Substitutions in a nanobody designed against a GCN5-related N-acetyltransferase

The target was a GCN5-related N-acetyltransferase from Methanohalobium, possibly a single domain of it.

Target sequence: MDSDIRIREATNVDLLSVRLLLSTCFLEMDDVAIDDFIVAETIDRTKIIGIAAEVNQNHPEIHTVAVHPNYRAKGIGSKLVRYILNRQPEQRERIYVHTVAPEFFNKLGFLRADEVYYRGYITMYYPLI

Starting nanobody, numbered sequentially along the chain: QVQLQESGGGLVQAGGSLRLSCAASGGISSIYAVGWFRQAPGKEREFVAASRVRGGSTYYADSVRGRFTISRDNAKNTVYLEMNSLKPEDTAVYYCAASDIDPVRVSRAVLYAFWGQGTQVTVSS

All structures and binding effects described here were computed, and none was measured.

The first variant combined Asp102Phe, Arg108Met and Ala113Ile in the nanobody's CDR3 loop, and came out far behind the starting design in the prediction. Arg108 had hydrogen-bonded to the target backbone at Leu85, Gln88 and Pro89, while Asp102 and Ala113 had only grazed the target's Tyr83 and Arg82, respectively. The variant could not be placed reliably on the target, so no single substitution could be blamed. The starting design remained the current lead.

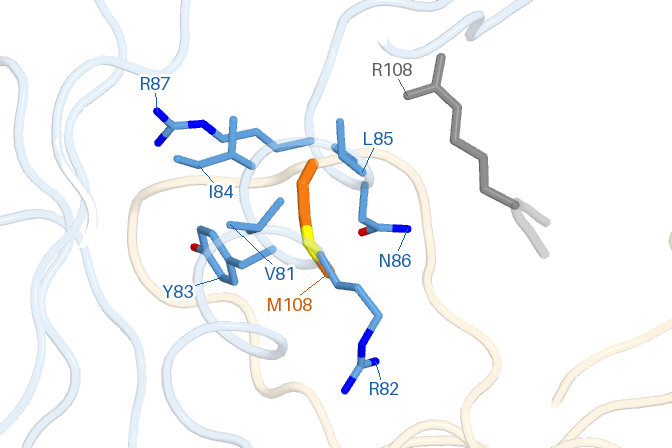
Arg108Met near target residues Val81 to Arg87, with the variant overlaid on the earlier pose, the old side chain in gray, the new in orange and the target in blue. These views use one predicted model apiece and draw its polar contacts as dashes; only those that persist from model to model count as bonds in the text.

Ile101Leu with Val104Gly, both in CDR3, was predicted to bind worse and was dropped. Leu101 kept isoleucine's contacts with the target's Lys79 and Arg82 but lost Tyr83. Val104 had rested against the target's Tyr83 and Arg87 and made a backbone hydrogen bond to Asn86, whereas glycine merely brushed Asn86. Removing a side chain may have both reduced packing and loosened the loop, though the two effects were not separable from that of the leucine.

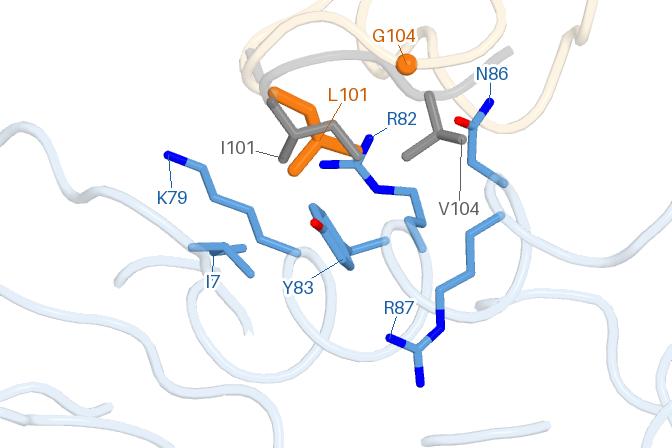
Ile101Leu and Val104Gly with target residues including Lys79, Arg82, Tyr83, Asn86 and Arg87.

Pairing Ile28Thr in CDR1 with Asp102Asn in CDR3 gave a predicted gain, and this variant became the current lead. Position 28 made no consistent target contact before or after. Position 102 went from grazing the target's Tyr83 to forming a backbone hydrogen bond with its Asn86.

The neighboring contacts shifted too. The nanobody's Ile101 and Val104 settled against Asn86, leaving the target's Tyr83 and Arg87, respectively. Its Arg105 lost a backbone bond to Asn86, and its Arg108 gained a bond to the target backbone at Leu128. Replacing a charged carboxylate with a neutral amide may have let the loop reseat, but neither substitution was tested alone.

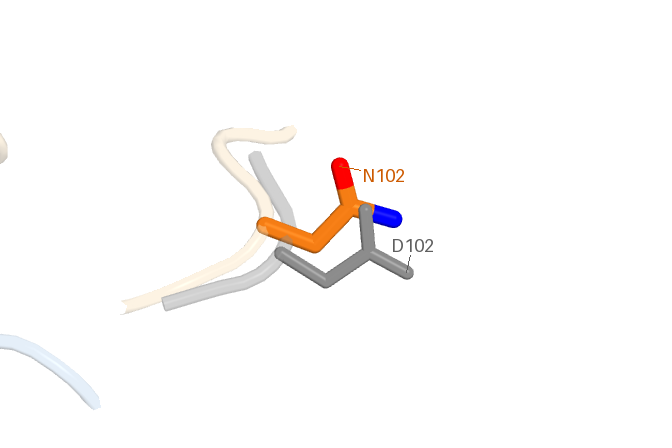
Asp102Asn, with the old binder overlaid on the new pose and no target residue near enough to show.

Arg108Leu and Leu111Asp, both in CDR3, together produced a large predicted loss and were discarded. Arg108 had lain against the target's Leu128 and bonded to its backbone, and Leu111 had rested on the target's Asn86. No dependable model of the new complex emerged. Leucine cannot make arginine's side-chain hydrogen bonds, and aspartate puts a charge where a nonpolar group had been packing, so either change could have contributed.

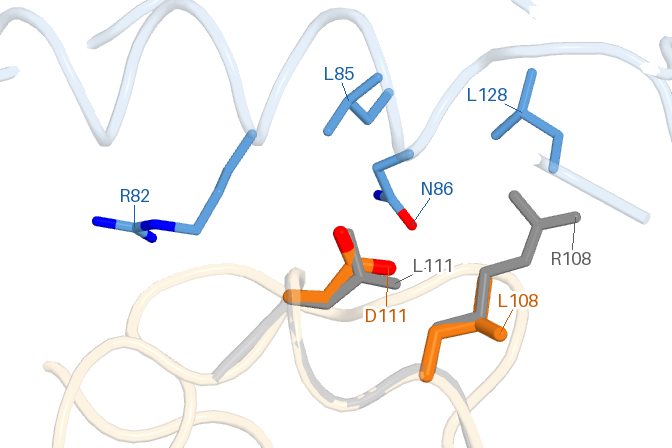
Arg108Leu and Leu111Asp overlaid on the earlier pose, with target Arg82, Leu85, Asn86 and Leu128.

With Tyr112Trp alone, the nanobody was predicted to bind much worse, and tyrosine was kept. Neither residue at this CDR3 position touched the target consistently, so the contacts did not explain the result. The larger ring may have disturbed the loop's own shape.

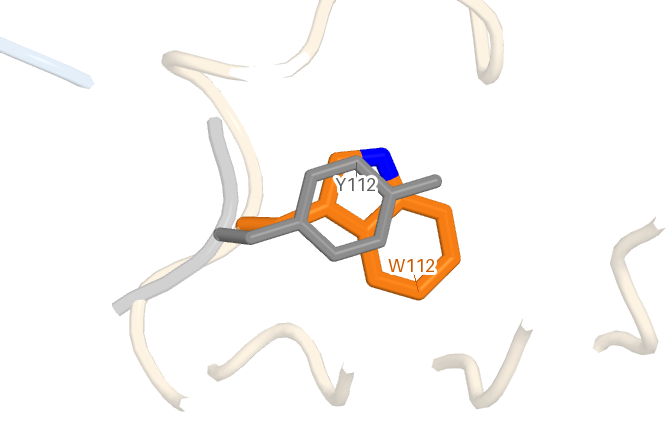
Tyr112Trp, with no target residue close enough to appear.

Ser30Tyr, in CDR1, came out ahead in the prediction and was adopted into the current lead. Serine had made no lasting target contact, while the longer tyrosine just reached the target's Asp4. An aromatic ring with a polar tip may suit the edge of this acidic N-terminal segment. The gain belonged to this substitution, although so faint a contact explained it only in part.

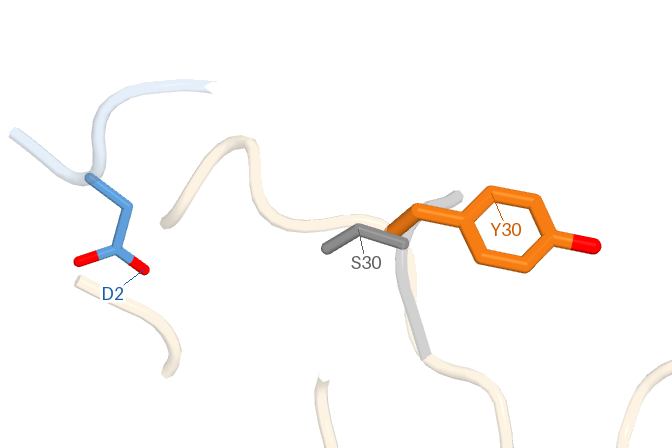
Ser30Tyr with the target's Asp2.

A large predicted loss followed the CDR3 substitutions Pro103Val and Ala109Pro, which were not kept. Pro103 had lightly touched the target's Asn86, Ala109 had no regular contact, and the variant's position on the target was uncertain. Proline restricts backbone rotation, so removing one and adding another could have reshaped the loop. Which change mattered was left open.

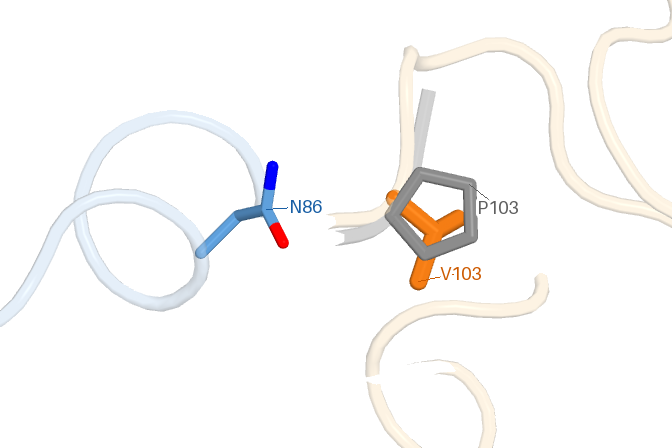
Pro103Val with the target's Asn86.

The variant carrying Val104Ile, Ala113Ile and Phe114Trp fell far behind the current lead in the prediction and was set aside. Val104 had met the target's Asn86 through both packing and a backbone hydrogen bond. Ala113 had skimmed the target's Arg82, and Phe114 had no persistent contact. All three substitutions added bulk to CDR3 and may have crowded it, but no trustworthy binding geometry was obtained. Ala113Ile had now appeared in two large predicted losses, never alone.

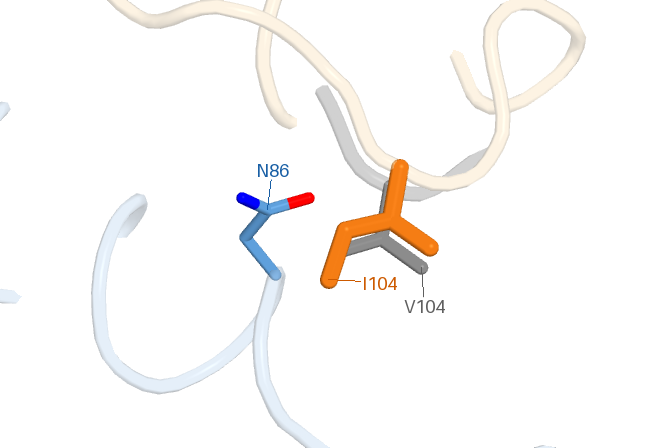
Val104Ile overlaid on the earlier pose, with the target's Asn86.

Ser29Asn in CDR1, together with Asn102Leu and Arg105Phe in CDR3, was predicted to bind much worse and was not carried forward. Position 29 stayed without a regular contact. Leu102 lost the backbone bond to the target's Asn86 and only grazed Tyr83. Arg105 had bonded to the target backbone at Gln88 and lain against Glu90, whereas Phe105 made a backbone bond to Asn86 and leaned on Arg87.

Elsewhere in the nanobody, Ile101 left Asn86 while Val110 met it, Val104 returned to the target's Arg87, and Arg108 switched its bond from the target's Leu128 to Gln88. Much of this resembled the starting arrangement, suggesting that the earlier reseating of the loop had been undone.

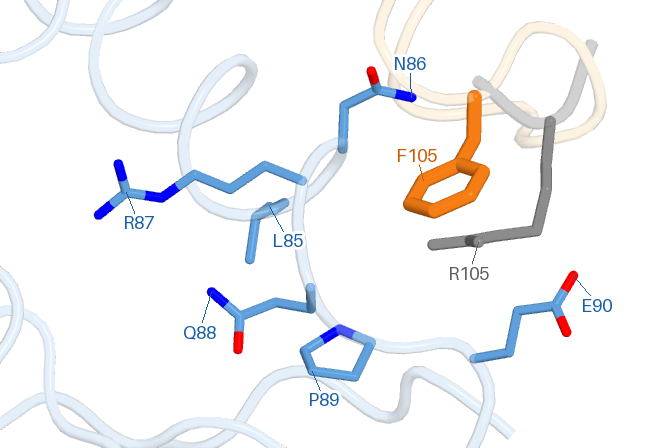
Arg105Phe with target residues Leu85 to Glu90.

Ala33Ile, in CDR1, brought a predicted loss, so alanine stayed. Neither side chain engaged the target consistently, and the contacts offered no explanation. A larger, branched residue may have fitted less well within the nanobody itself.

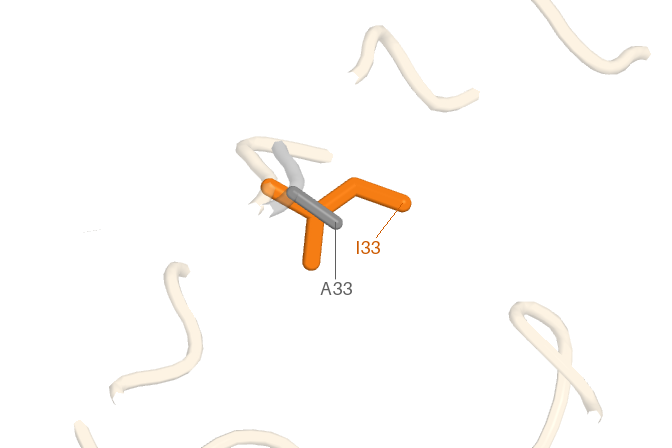
Ala33Ile, with no target residue within drawing range.

Val104Lys left predicted binding about the same, and the current lead was retained. Lysine preserved both the backbone hydrogen bond and the packing with the target's Asn86, although the nanobody's Arg105 lost its bond to the target's Gln88. A backbone bond needs no particular side chain, and lysine's hydrocarbon stem could plausibly stand in for valine, as glycine could not.

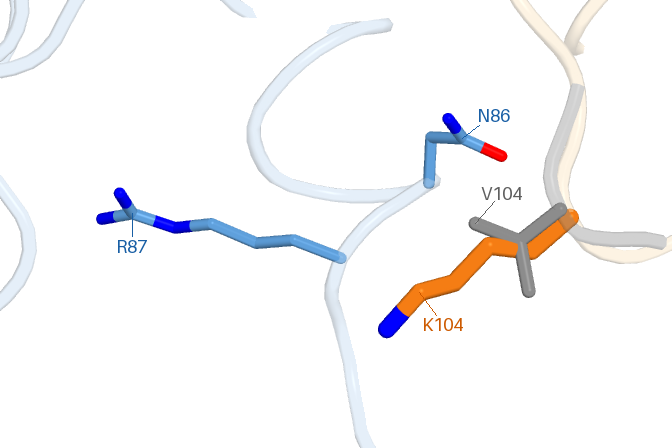
Val104Lys with target Asn86 and Arg87.

Combining Pro103Val with Val104Lys led to a large predicted loss, and the pair was rejected. Val103 brushed the target's Asn86 much as proline had. Lys104 kept the backbone bond to Asn86 but no longer packed against it, and the nanobody's Leu111 gained contact with the target's Leu85. Because Val104Lys alone had been neutral, the comparison pointed to Pro103Val, at least alongside lysine. Proline probably served to hold the loop in shape.

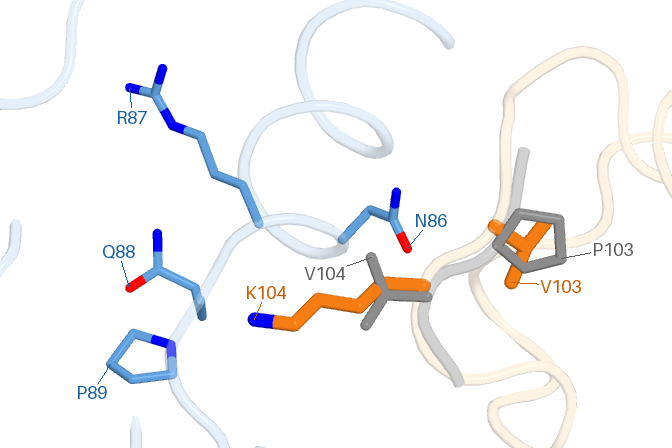
Pro103Val and Val104Lys with target Asn86, Arg87, Gln88 and Pro89.

Asp100Asn, Asn102Leu and Leu111Thr, all in CDR3, came out far behind in the prediction and were abandoned. Asp100 had lain against the target's Lys79 and bonded to it through the backbone, while Asn102 and Leu111 had both engaged the target's Asn86. The complex could not be modelled with any certainty. The variant removed a negative charge beside a lysine, a polar amide and part of a nonpolar surface, and any of these might have mattered.

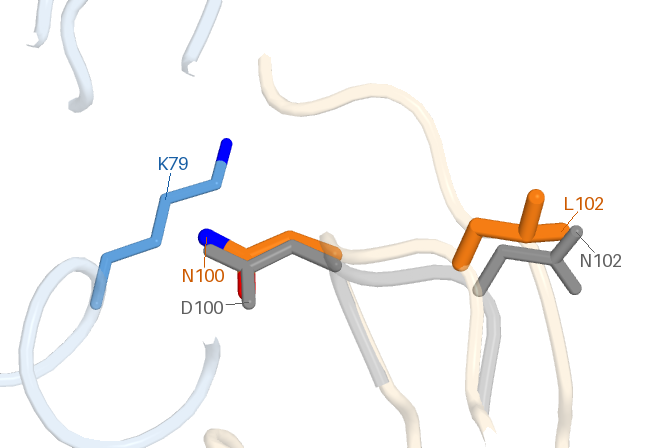
Asp100Asn and Asn102Leu overlaid on the earlier pose, with the target's Lys79.

Arg54Ser in CDR2, with Arg108Met and Ala109Pro in CDR3, was predicted to bind better, and all three entered the current lead. Positions 54 and 109 had no consistent target contact in either form. Met108 gave up arginine's hydrogen bond to the target's Leu128 and only lightly touched Tyr126 and Leu128.

The contacts therefore did not account for the gain. Flexible, nonpolar methionine may suit those neighbors, proline may have steadied the loop, and losing two arginines may have eased repulsion from the target's basic helix. None could be credited alone. Arg108Met and Ala109Pro had each been part of a large predicted loss, which showed how much a result can depend on the accompanying substitutions.

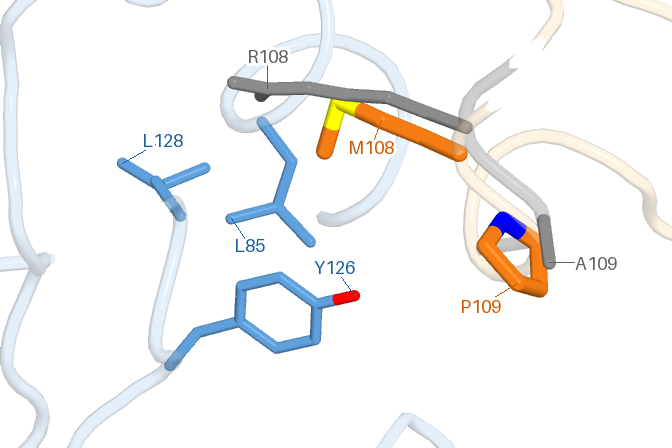
Arg108Met and Ala109Pro with target Leu85, Tyr126 and Leu128.

Ser29Tyr, in CDR1, came out level with the current lead in the prediction and was not adopted. Serine had by then been grazing the target's Asp4, and tyrosine rested against its Ser3 instead. A fuller contact with this possibly mobile end of the target seemed to add little.

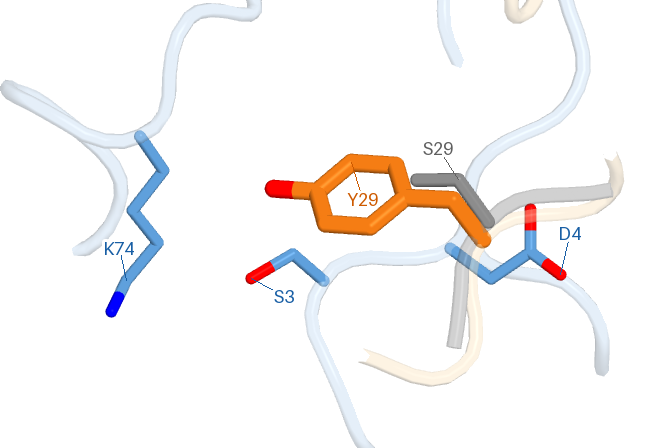
Ser29Tyr with target Ser3, Asp4 and Lys74.

Thr28Asn, also in CDR1, made no appreciable difference to predicted binding, so threonine remained. Light contacts with the target's Asp2, Ser3 and Asp4 gave way to a backbone hydrogen bond with Asp2. An exposed bond of this kind competes with water, which may explain the lack of benefit.

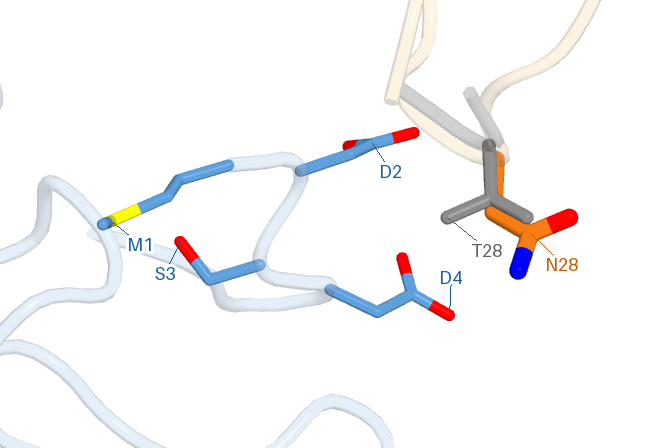
Thr28Asn with target Met1, Asp2, Ser3 and Asp4.

The best design overall carried Ile28Thr, Ser30Tyr, Arg54Ser, Asp102Asn, Arg108Met and Ala109Pro. It was predicted to bind far better than the starting nanobody, with a confidently modelled interface.

Final sequence: QVQLQESGGGLVQAGGSLRLSCAASGGTSYIYAVGWFRQAPGKEREFVAASRVSGGSTYYADSVRGRFTISRDNAKNTVYLEMNSLKPEDTAVYYCAASDINPVRVSMPVLYAFWGQGTQVTVSS

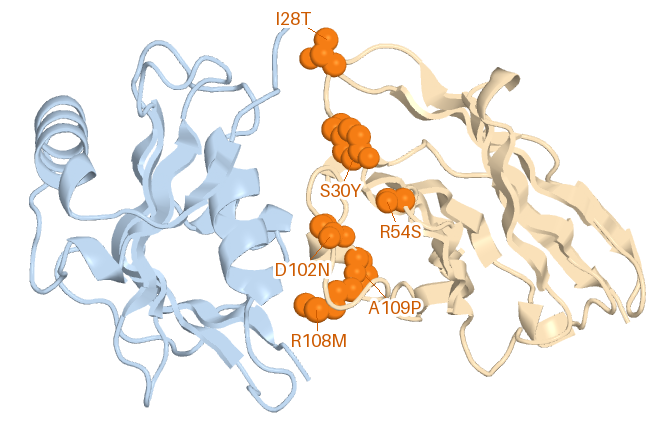
The final complex, with the target in pale blue, the nanobody in pale orange and the side chains that differ from the start as orange spheres.

The predictions favored a binder whose CDR3 lay along the target's helix from Lys79 to Asn86, with Asn86 at the center of the contacts. In the final model, the nanobody's acidic Asp100 formed a salt bridge with Lys79, and its nonpolar Ile101 covered the target's Lys79, Arg82 and Asn86. Its Asn102 and Val104 made backbone bonds to Asn86, and its Val104 and Leu111 packed against the same residue. Its Val110 supplied a nonpolar contact with the target's Leu85 and Tyr126.

The favored side chains in the nanobody were a neutral amide at 102, proline at 103, valine or lysine at 104, and tyrosine at 30 facing the target's N-terminus. Serine at 54, methionine at 108 and proline at 109 were supported only as a group. Added contacts at 28 and 29 brought no predicted gain.

The predictions argued most directly against enlarging the nanobody's Ala33 or Tyr112 and against replacing Pro103 with valine. On the weaker evidence of combined substitutions, they also disfavored bulky nonpolar residues at 102 and 113, glycine at 104 and polar residues at 111. Overall, they favored preserving the loop's fit around the target's Asn86, including the residues that appeared to support it while making little contact themselves.